Student: The target is an acyl-CoA thioester hydrolase from Bacteroidota, possibly just one domain of it: MYPTLTEKANILVRFNEADPLGIVWHGHYIRYFEDGREAFGEKYGFRYLDIYNHGYSVPVVKVDCNYKRSLRYGDRVIVETTYINTRAAKLKFEYKLYNAATGELVADGSSMQVFLDVEANSLQLTLPPFFEQWKREHGQL

The starting design is a 65-residue minibinder: RLRVERDDQSLEEDGTFYIFPIDDDDNLDDYFEITREDGRFYVNFGDVRIPVSRANIEKLFDKYR

The predicted pose of the binder on its target:
Amino acid sequence: MYPTLTEKANILVRFNEADPLGIVWHGHYIRYFEDGREAFGEKYGFRYLDIYNHGYSVPVVKVDCNYKRSLRYGDRVIVETTYINTRAAKLKFEYKLYNAATGELVADGSSMQVFLDVEANSLQLTLPPFFEQWKREHGQL
Amino acid sequence: RLRVERDDQSLEEDGTFYIFPIDDDDNLDDYFEITREDGRFYVNFGDVRIPVSRANIEKLFDKYR
């Protein structure tokens, strides 16, 4: 019975993210996922810099996105980022993106990151001690 | 604790094997898929594979044995 860890970010769609018809190119949705992870990390003390200061980097190894509705320049996107606990030394998130004005779901998806030891540039197969402690502090063990 | 699936695989032979928590195999995200090819080890993520050392794999076995 793990408590749900989630956070929302409010992102303004910018002019350079849309085509001449004002429609956001699908690739920018992955950037919105990243913005969501940044907000999540800020809330739960798990920012990229926090992880790096413990000696690790967390590259994304898989991402998927289901596109449901267009976004237009000038829209605001609500990125809801939810941590999905795993027993392996992996970092999984799920995303739901909403148009802030209409409340409509515009996309959902997920991502998976792994831990690399920065100095050795090696993949970690066991939970880094700081991540194990973070899980304990947030009821994920 | 973890276990290697597919009893005929070992770290000494080429092949693909999985390391799971023993008491939970419902979530495929809870394991690493590892391939040994020409004496080199890789963790697989779909079509992408990342090199890992034998020492890192042995730490995993030692931690969860």

How does it sit on the target?

Tutor: It has no placement that can be trusted. All the structures and binding effects we discuss are computed predictions rather than measurements.

Student: Would p.Phe32Met be a step backward for this binder?

Tutor: No, the prediction is more like standing still. A flexible side chain replaces an aromatic ring in the binder's third strand, but neither version docks reliably, so there are no contacts to compare. The starting design remains the current lead.

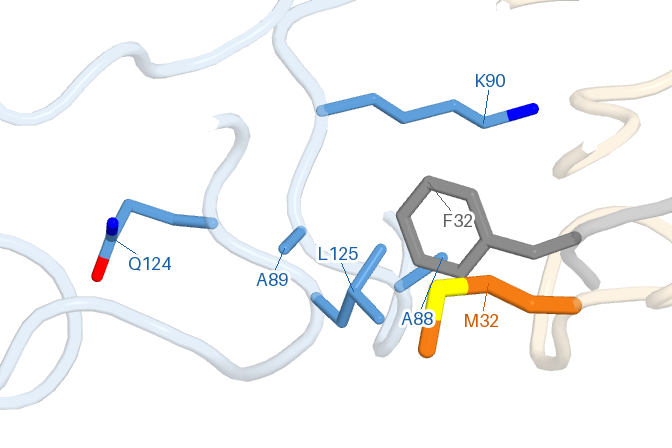
The p.Phe32Met edit near target Ala88, Lys90 and Leu125, with the old side chain gray, the new one orange and target residues blue. Dashes in these pictures mark polar contacts in a single prediction; the text follows the consensus of the predictions, so the two can differ.

Student: Will the target be bound less tightly after p.Asp30Thr + p.Val52Thr?

Tutor: No, more tightly, by prediction, and this variant becomes the current lead. The binder now has a credible pose, with its Thr30, in the third strand, grazing target Lys90, and its Thr52, in a loop, grazing target Leu125. One edit removes a charge, and the other adds a hydroxyl with little change in size. Such light contacts hardly explain the gain, and neither edit can be credited alone.

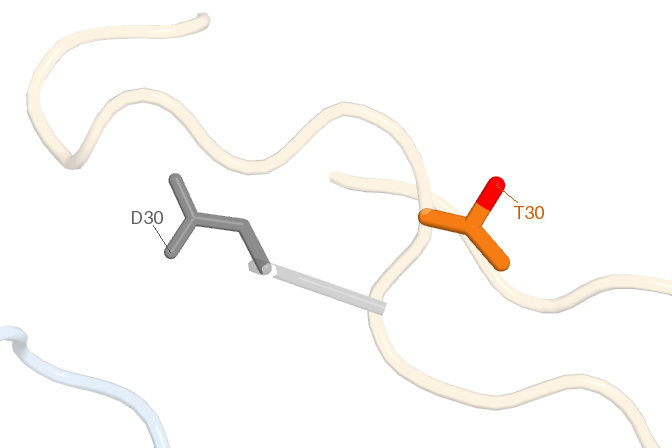
The p.Asp30Thr edit, with the old binder laid onto the new pose and no target residue close enough to draw.

Student: Is binding to the target diminished in the p.Pro51Arg + p.Tyr64Phe variant?

Tutor: Yes, predicted binding is diminished. In the current lead, Pro51 in the fifth strand brushes target Leu123, while Tyr64 in the helix rests on target Thr126 and hydrogen-bonds to the backbone of target Leu127. The variant has no dependable pose. Losing proline's rigidity or tyrosine's hydroxyl could be responsible, and neither edit is kept.

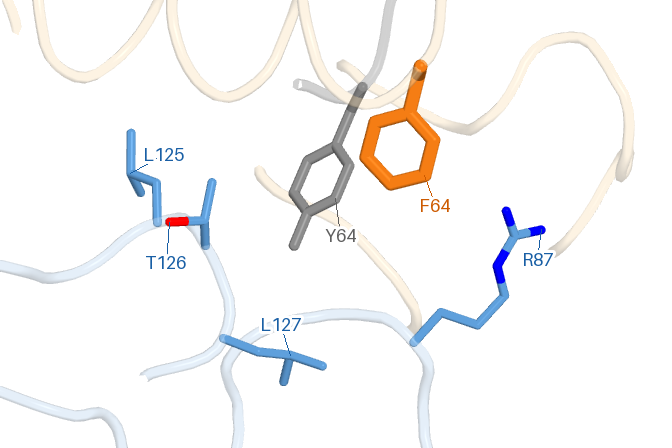
The p.Tyr64Phe edit beside target Arg87, Leu125, Thr126 and Leu127.

Student: In which direction does p.Tyr31Phe shift affinity for the target?

Tutor: Neither; predicted affinity is about unchanged. Binder Tyr31, in the third strand, packs against target Ala88 and hydrogen-bonds to the backbone of target Leu125. Phenylalanine lacks the hydroxyl and loses that bond, but adds packing with target Arg87, perhaps in compensation. Both use their backbone to bond to target Lys90. The current lead keeps tyrosine.

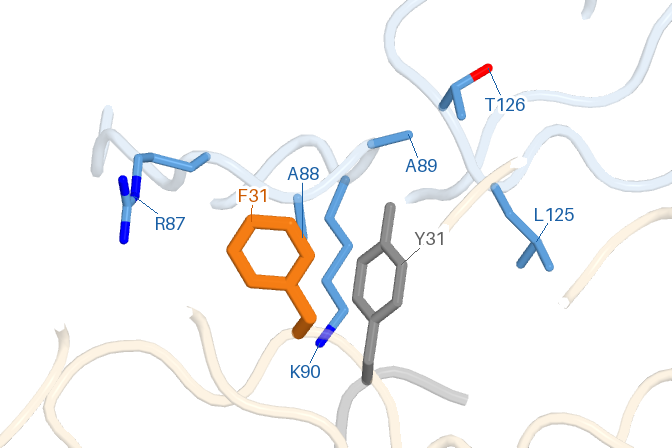
The p.Tyr31Phe edit among target Arg87, Ala88, Lys90 and Leu125.

Student: Gain, loss or no change from p.Val43Arg?

Tutor: A predicted loss, so valine stays. Binder Val43, in the fourth strand, lies against target Leu123, and with arginine the placement becomes uncertain. A long, charged side chain is probably a poor partner for that nonpolar leucine.

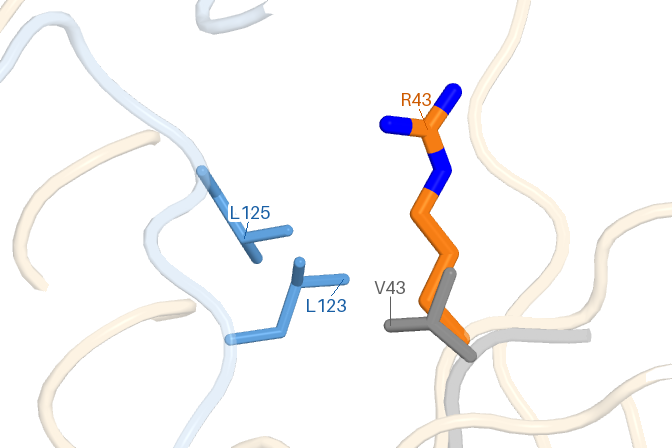
The p.Val43Arg edit beside target Leu123 and Leu125.

Student: Would p.Asn56Phe be a step backward?

Tutor: Yes, modelled binding worsens greatly, and the edit is dropped. Asn56, in the binder's helix, sits against target Leu125, whereas the variant finds no convincing pose. A leucine neighbor might seem to invite a hydrophobic ring, but this spot probably needs asparagine's smaller size, its polar amide, or both.

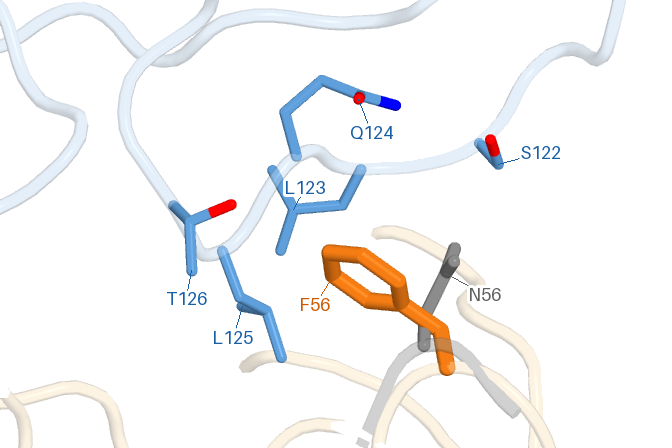
The p.Asn56Phe edit beside the target stretch from Ser122 to Thr126.

Student: Will the target be bound less tightly after p.Thr30Arg?

Tutor: Yes, less tightly in the prediction, so the current lead stands. Binder Thr30 only skims target Lys90, yet with arginine there the binder no longer docks reliably. Placing one positive charge near another is a plausible cause.

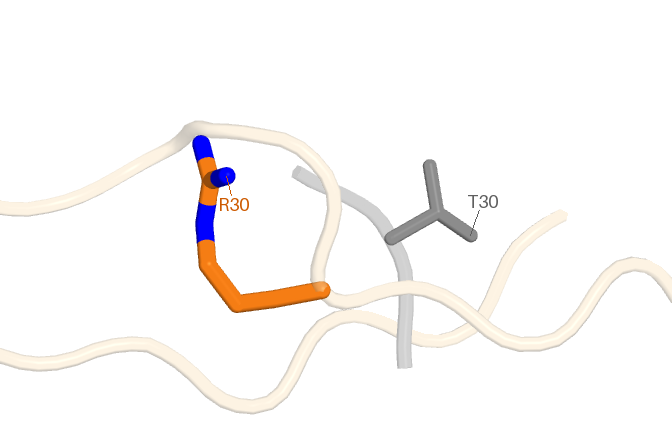
The p.Thr30Arg edit, with the variant laid onto the earlier pose and no target residue close enough to draw.

Student: Is binding diminished in the p.Phe32Trp variant?

Tutor: No; it is predicted to be enhanced, and this becomes the current lead. Binder Phe32 contacts target Lys90 and Leu125. Tryptophan keeps both and also reaches target Ala89, Val114 and Leu123, so its larger ring seems to fill this mostly nonpolar patch better.

Elsewhere, binder Thr52 now packs against target Leu123 and hydrogen-bonds to its backbone, and binder Asp29 meets target Met112. In exchange, binder Tyr31 lets go of target Ala88 and Leu125, and binder Tyr64 comes off target Thr126.

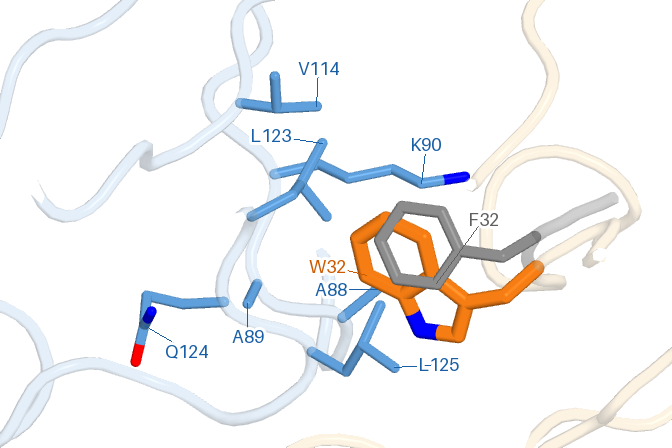
The p.Phe32Trp edit among target Ala89, Lys90, Val114, Leu123 and Leu125.

Student: Which way does p.Thr30Gln shift affinity?

Tutor: Downward; affinity is expected to drop, so threonine stays. Binder Thr30 lightly touches target Thr86, Ala88 and Lys90. Glutamine reaches farther, packing against target Thr86 and hydrogen-bonding to the target backbone at Asn85 and Arg87, and some new packing appears nearby. However, binder Trp32 and Phe45 both leave target Leu123, and binder Asp29 loses its backbone bond to target Lys90. The new bonds may come at the price of more valuable hydrophobic contact.

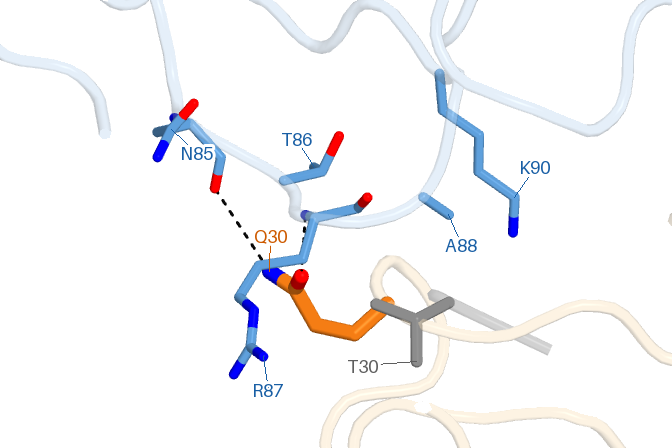
The p.Thr30Gln edit near target Asn85, Thr86, Arg87, Ala88 and Lys90.

Student: Gain, loss or no change from p.Asp24Tyr?

Tutor: A computed loss, and the edit is set aside. Asp24, in a binder loop, grazes target Arg87, while tyrosine finds no lasting partner. The pose shifts: binder Thr30 gains contact with target Arg87, and binder Trp32 and Val43 make new contacts with target Leu125. Binder Asp29, though, loses its hold on target Lys90 and Met112 and its salt bridge with target Lys92. The loop's negative charge may help orient the binder beside this basic region.

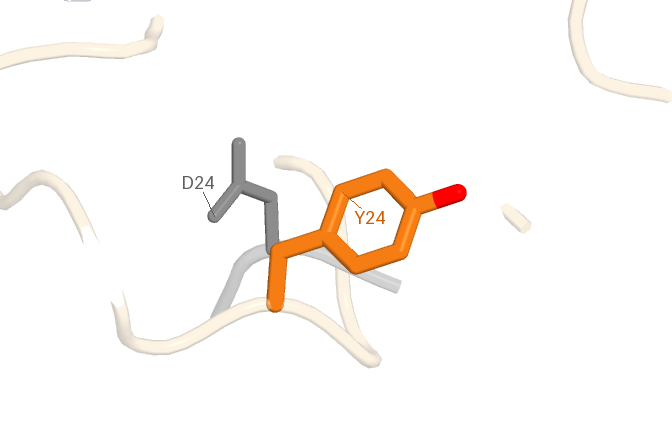
The p.Asp24Tyr edit, with the old binder laid onto the new pose and no target residue near enough to show.

Student: Would p.Thr52Phe be a step backward?

Tutor: Yes, predicted binding worsens sharply, so the current lead is unchanged. Binder Thr52 both nestles against target Leu123 and hydrogen-bonds to its backbone. Phenylalanine has no hydroxyl and needs much more room, either of which could explain why the variant has no reliable placement.

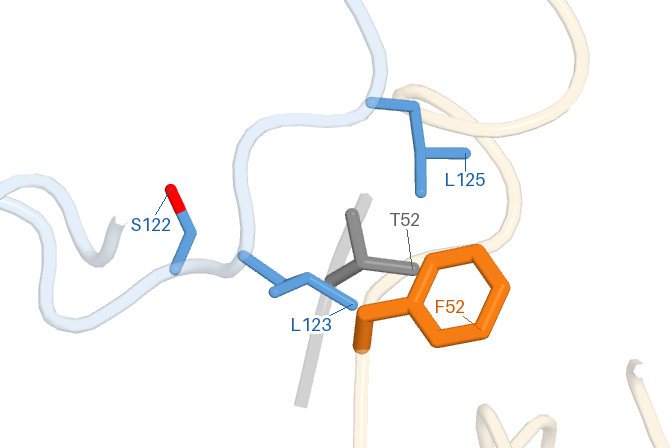
The p.Thr52Phe edit beside target Ser122, Leu123 and Leu125.

Student: Will the target be bound less tightly after p.Thr52Tyr + p.Lys59Thr?

Tutor: Yes, far less tightly as modelled, and neither edit is kept. They alter binder Thr52, on target Leu123, and Lys59 in the binder's helix, on target Thr126, leaving the pose uncertain. Tyrosine has a hydroxyl, but at the far end of a bulky ring. The result fits a dislike of bulk at binder position 52, although losing the lysine may contribute.

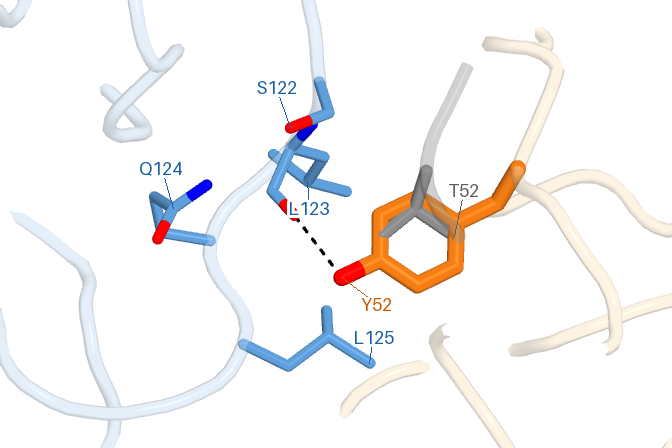
The p.Thr52Tyr edit beside target Ser122, Leu123, Gln124 and Leu125.

Student: Is binding diminished in the p.Pro21Leu variant?

Tutor: No; computed binding is enhanced, making this the current lead. Pro21, in the binder's second strand, has no consistent target contact, and leucine only just reaches target Ala88. Binder Leu2 gains packing with target Arg87, and binder Thr30 a hydrogen bond to target Lys90, while binder Asp29 loses its contacts with target Lys90, Lys92 and Met112. That trade does not clearly explain the gain. Leucine may simply suit a strand better, since proline restricts the backbone and lacks an amide hydrogen.

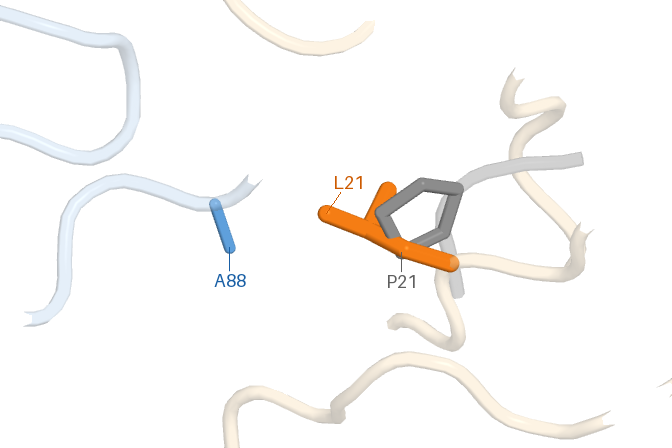
The p.Pro21Leu edit near target Ala88.

Student: Predict the direction in which p.Gln9Asp + p.Thr30Asp + p.Tyr31Phe shifts affinity.

Tutor: Upward; affinity is expected to rise, and all three edits enter the current lead. Binder Thr30 packs against target Ala88 and hydrogen-bonds to target Lys90. Aspartate, the starting residue here, packs against both, hydrogen-bonds to target Thr86 and forms salt bridges with target Lys90 and Lys92. Binder position 31 keeps its backbone bond to target Lys90, and binder position 9, in a loop, has no stable contact before or after.

Nearby, binder Leu21 settles onto target Ala88, and binder Asp29 bonds to target Thr86 and the backbone of target Arg87. Charge pairing with the lysines is an attractive explanation, but no variant isolates it.

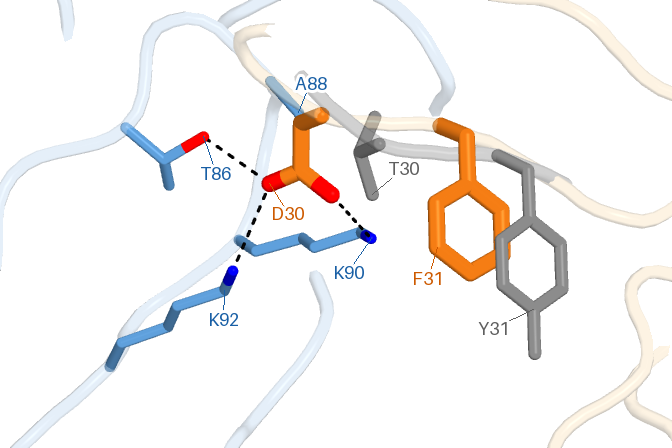
The p.Thr30Asp + p.Tyr31Phe edits near target Thr86, Ala88, Lys90 and Lys92.

Student: Gain, loss or no change from p.Asp47Pro + p.Arg65Gln?

Tutor: Essentially no predicted change. Both binder positions lie in loops and make no persistent target contact in either form, which probably explains why their charges are dispensable. Neither edit is carried forward.

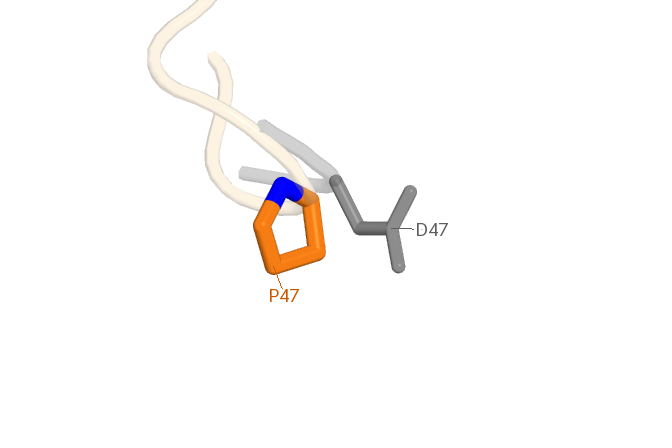
The p.Asp47Pro edit, with no target residue close enough to draw.

Student: Would p.Trp32Met be a step backward?

Tutor: Yes, modelled binding becomes much worse, so tryptophan stays. Binder Trp32 now spans target Ala88, Ala89, Lys90, Leu123 and Leu125, and methionine retains only the last. Binder Asp29 also loses its bond to target Thr86, and binder Asp30 its salt bridge with target Lys92. A slim chain apparently cannot replace the broad ring. Methionine may be harmless in the starting design because there is no settled interface to lose.

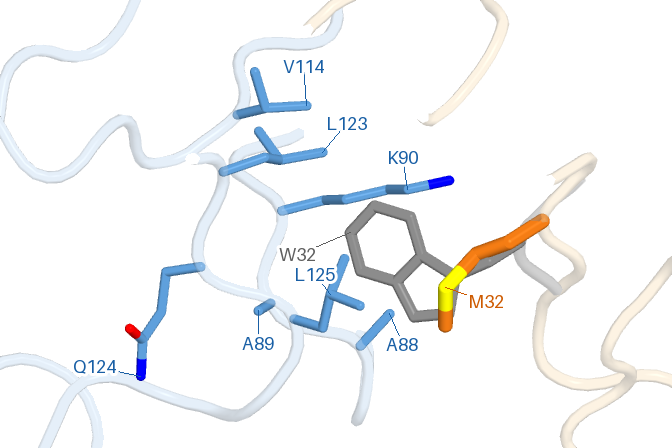
The p.Trp32Met edit among target Ala88, Ala89, Lys90, Leu123 and Leu125.

Student: Will the target be bound less tightly after p.Phe31Tyr + p.Ile34Val + p.Arg65Gln?

Tutor: No, about equally tightly by prediction, and the current lead stands. Binder position 31 bonds to target Lys90 through its backbone with either ring. Shortening binder Ile34, in the third strand, removes only a faint touch on target Leu125, and binder position 65 still has no regular partner.

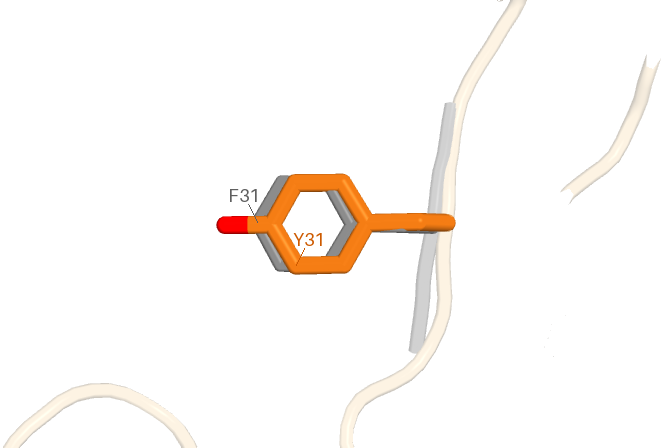
The p.Phe31Tyr edit, with no target residue near enough to show.

Student: Is binding diminished with p.Ile34Val alone?

Tutor: No, it is predicted to be essentially undiminished. Valine is one carbon smaller and gives up the glancing contact with target Leu125, which appears to contribute little. The current lead keeps isoleucine.

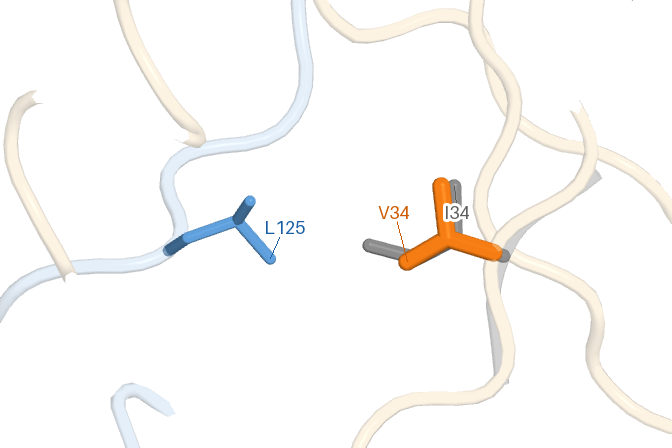
The p.Ile34Val edit near target Leu125.

Student: Which design comes out best overall?

Tutor: The one carrying p.Gln9Asp + p.Pro21Leu + p.Tyr31Phe + p.Phe32Trp + p.Val52Thr, with binder position 30 back at aspartate. It has a confidently modelled interface and is predicted to bind far better than the start. Its sequence is: RLRVERDDDSLEEDGTFYIFLIDDDDNLDDFWEITREDGRFYVNFGDVRIPTSRANIEKLFDKYR

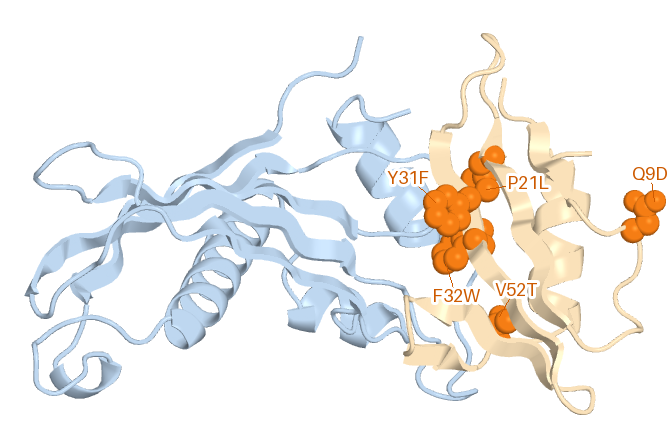
The whole final complex, with the target pale blue, the binder pale orange and side chains that differ from the start as orange spheres.

Student: What does this target want from a binder?

Tutor: The predictions favor hydrophobic cover for target Leu123 and Leu125, above all from a broad ring like binder Trp32. The binder's Val43, Phe45, Ile50, Ile57 and Leu60 complete that cover, with Phe45 extending to target Val61, Met112 and Val114. Alongside, they favor compact polar residues, binder Thr52 and Asn56, which join the backbone of binder Pro51 in hydrogen-bonding to the backbone of target Leu123.

At the target's basic patch, the favored design pairs binder Asp30 with target Lys90 and Lys92, and binder Asp29 with target Thr86 and Arg87. Leucine is preferred to proline at binder position 21, and either phenylalanine or tyrosine serves at 31. From the helix, binder Lys63 forms a salt bridge with target Glu132.

On the binder, the predictions argue against aromatic bulk at 52 or 56, arginine at 43, arginine or glutamine at 30, tyrosine at 24, and trading the tryptophan at 32 for methionine.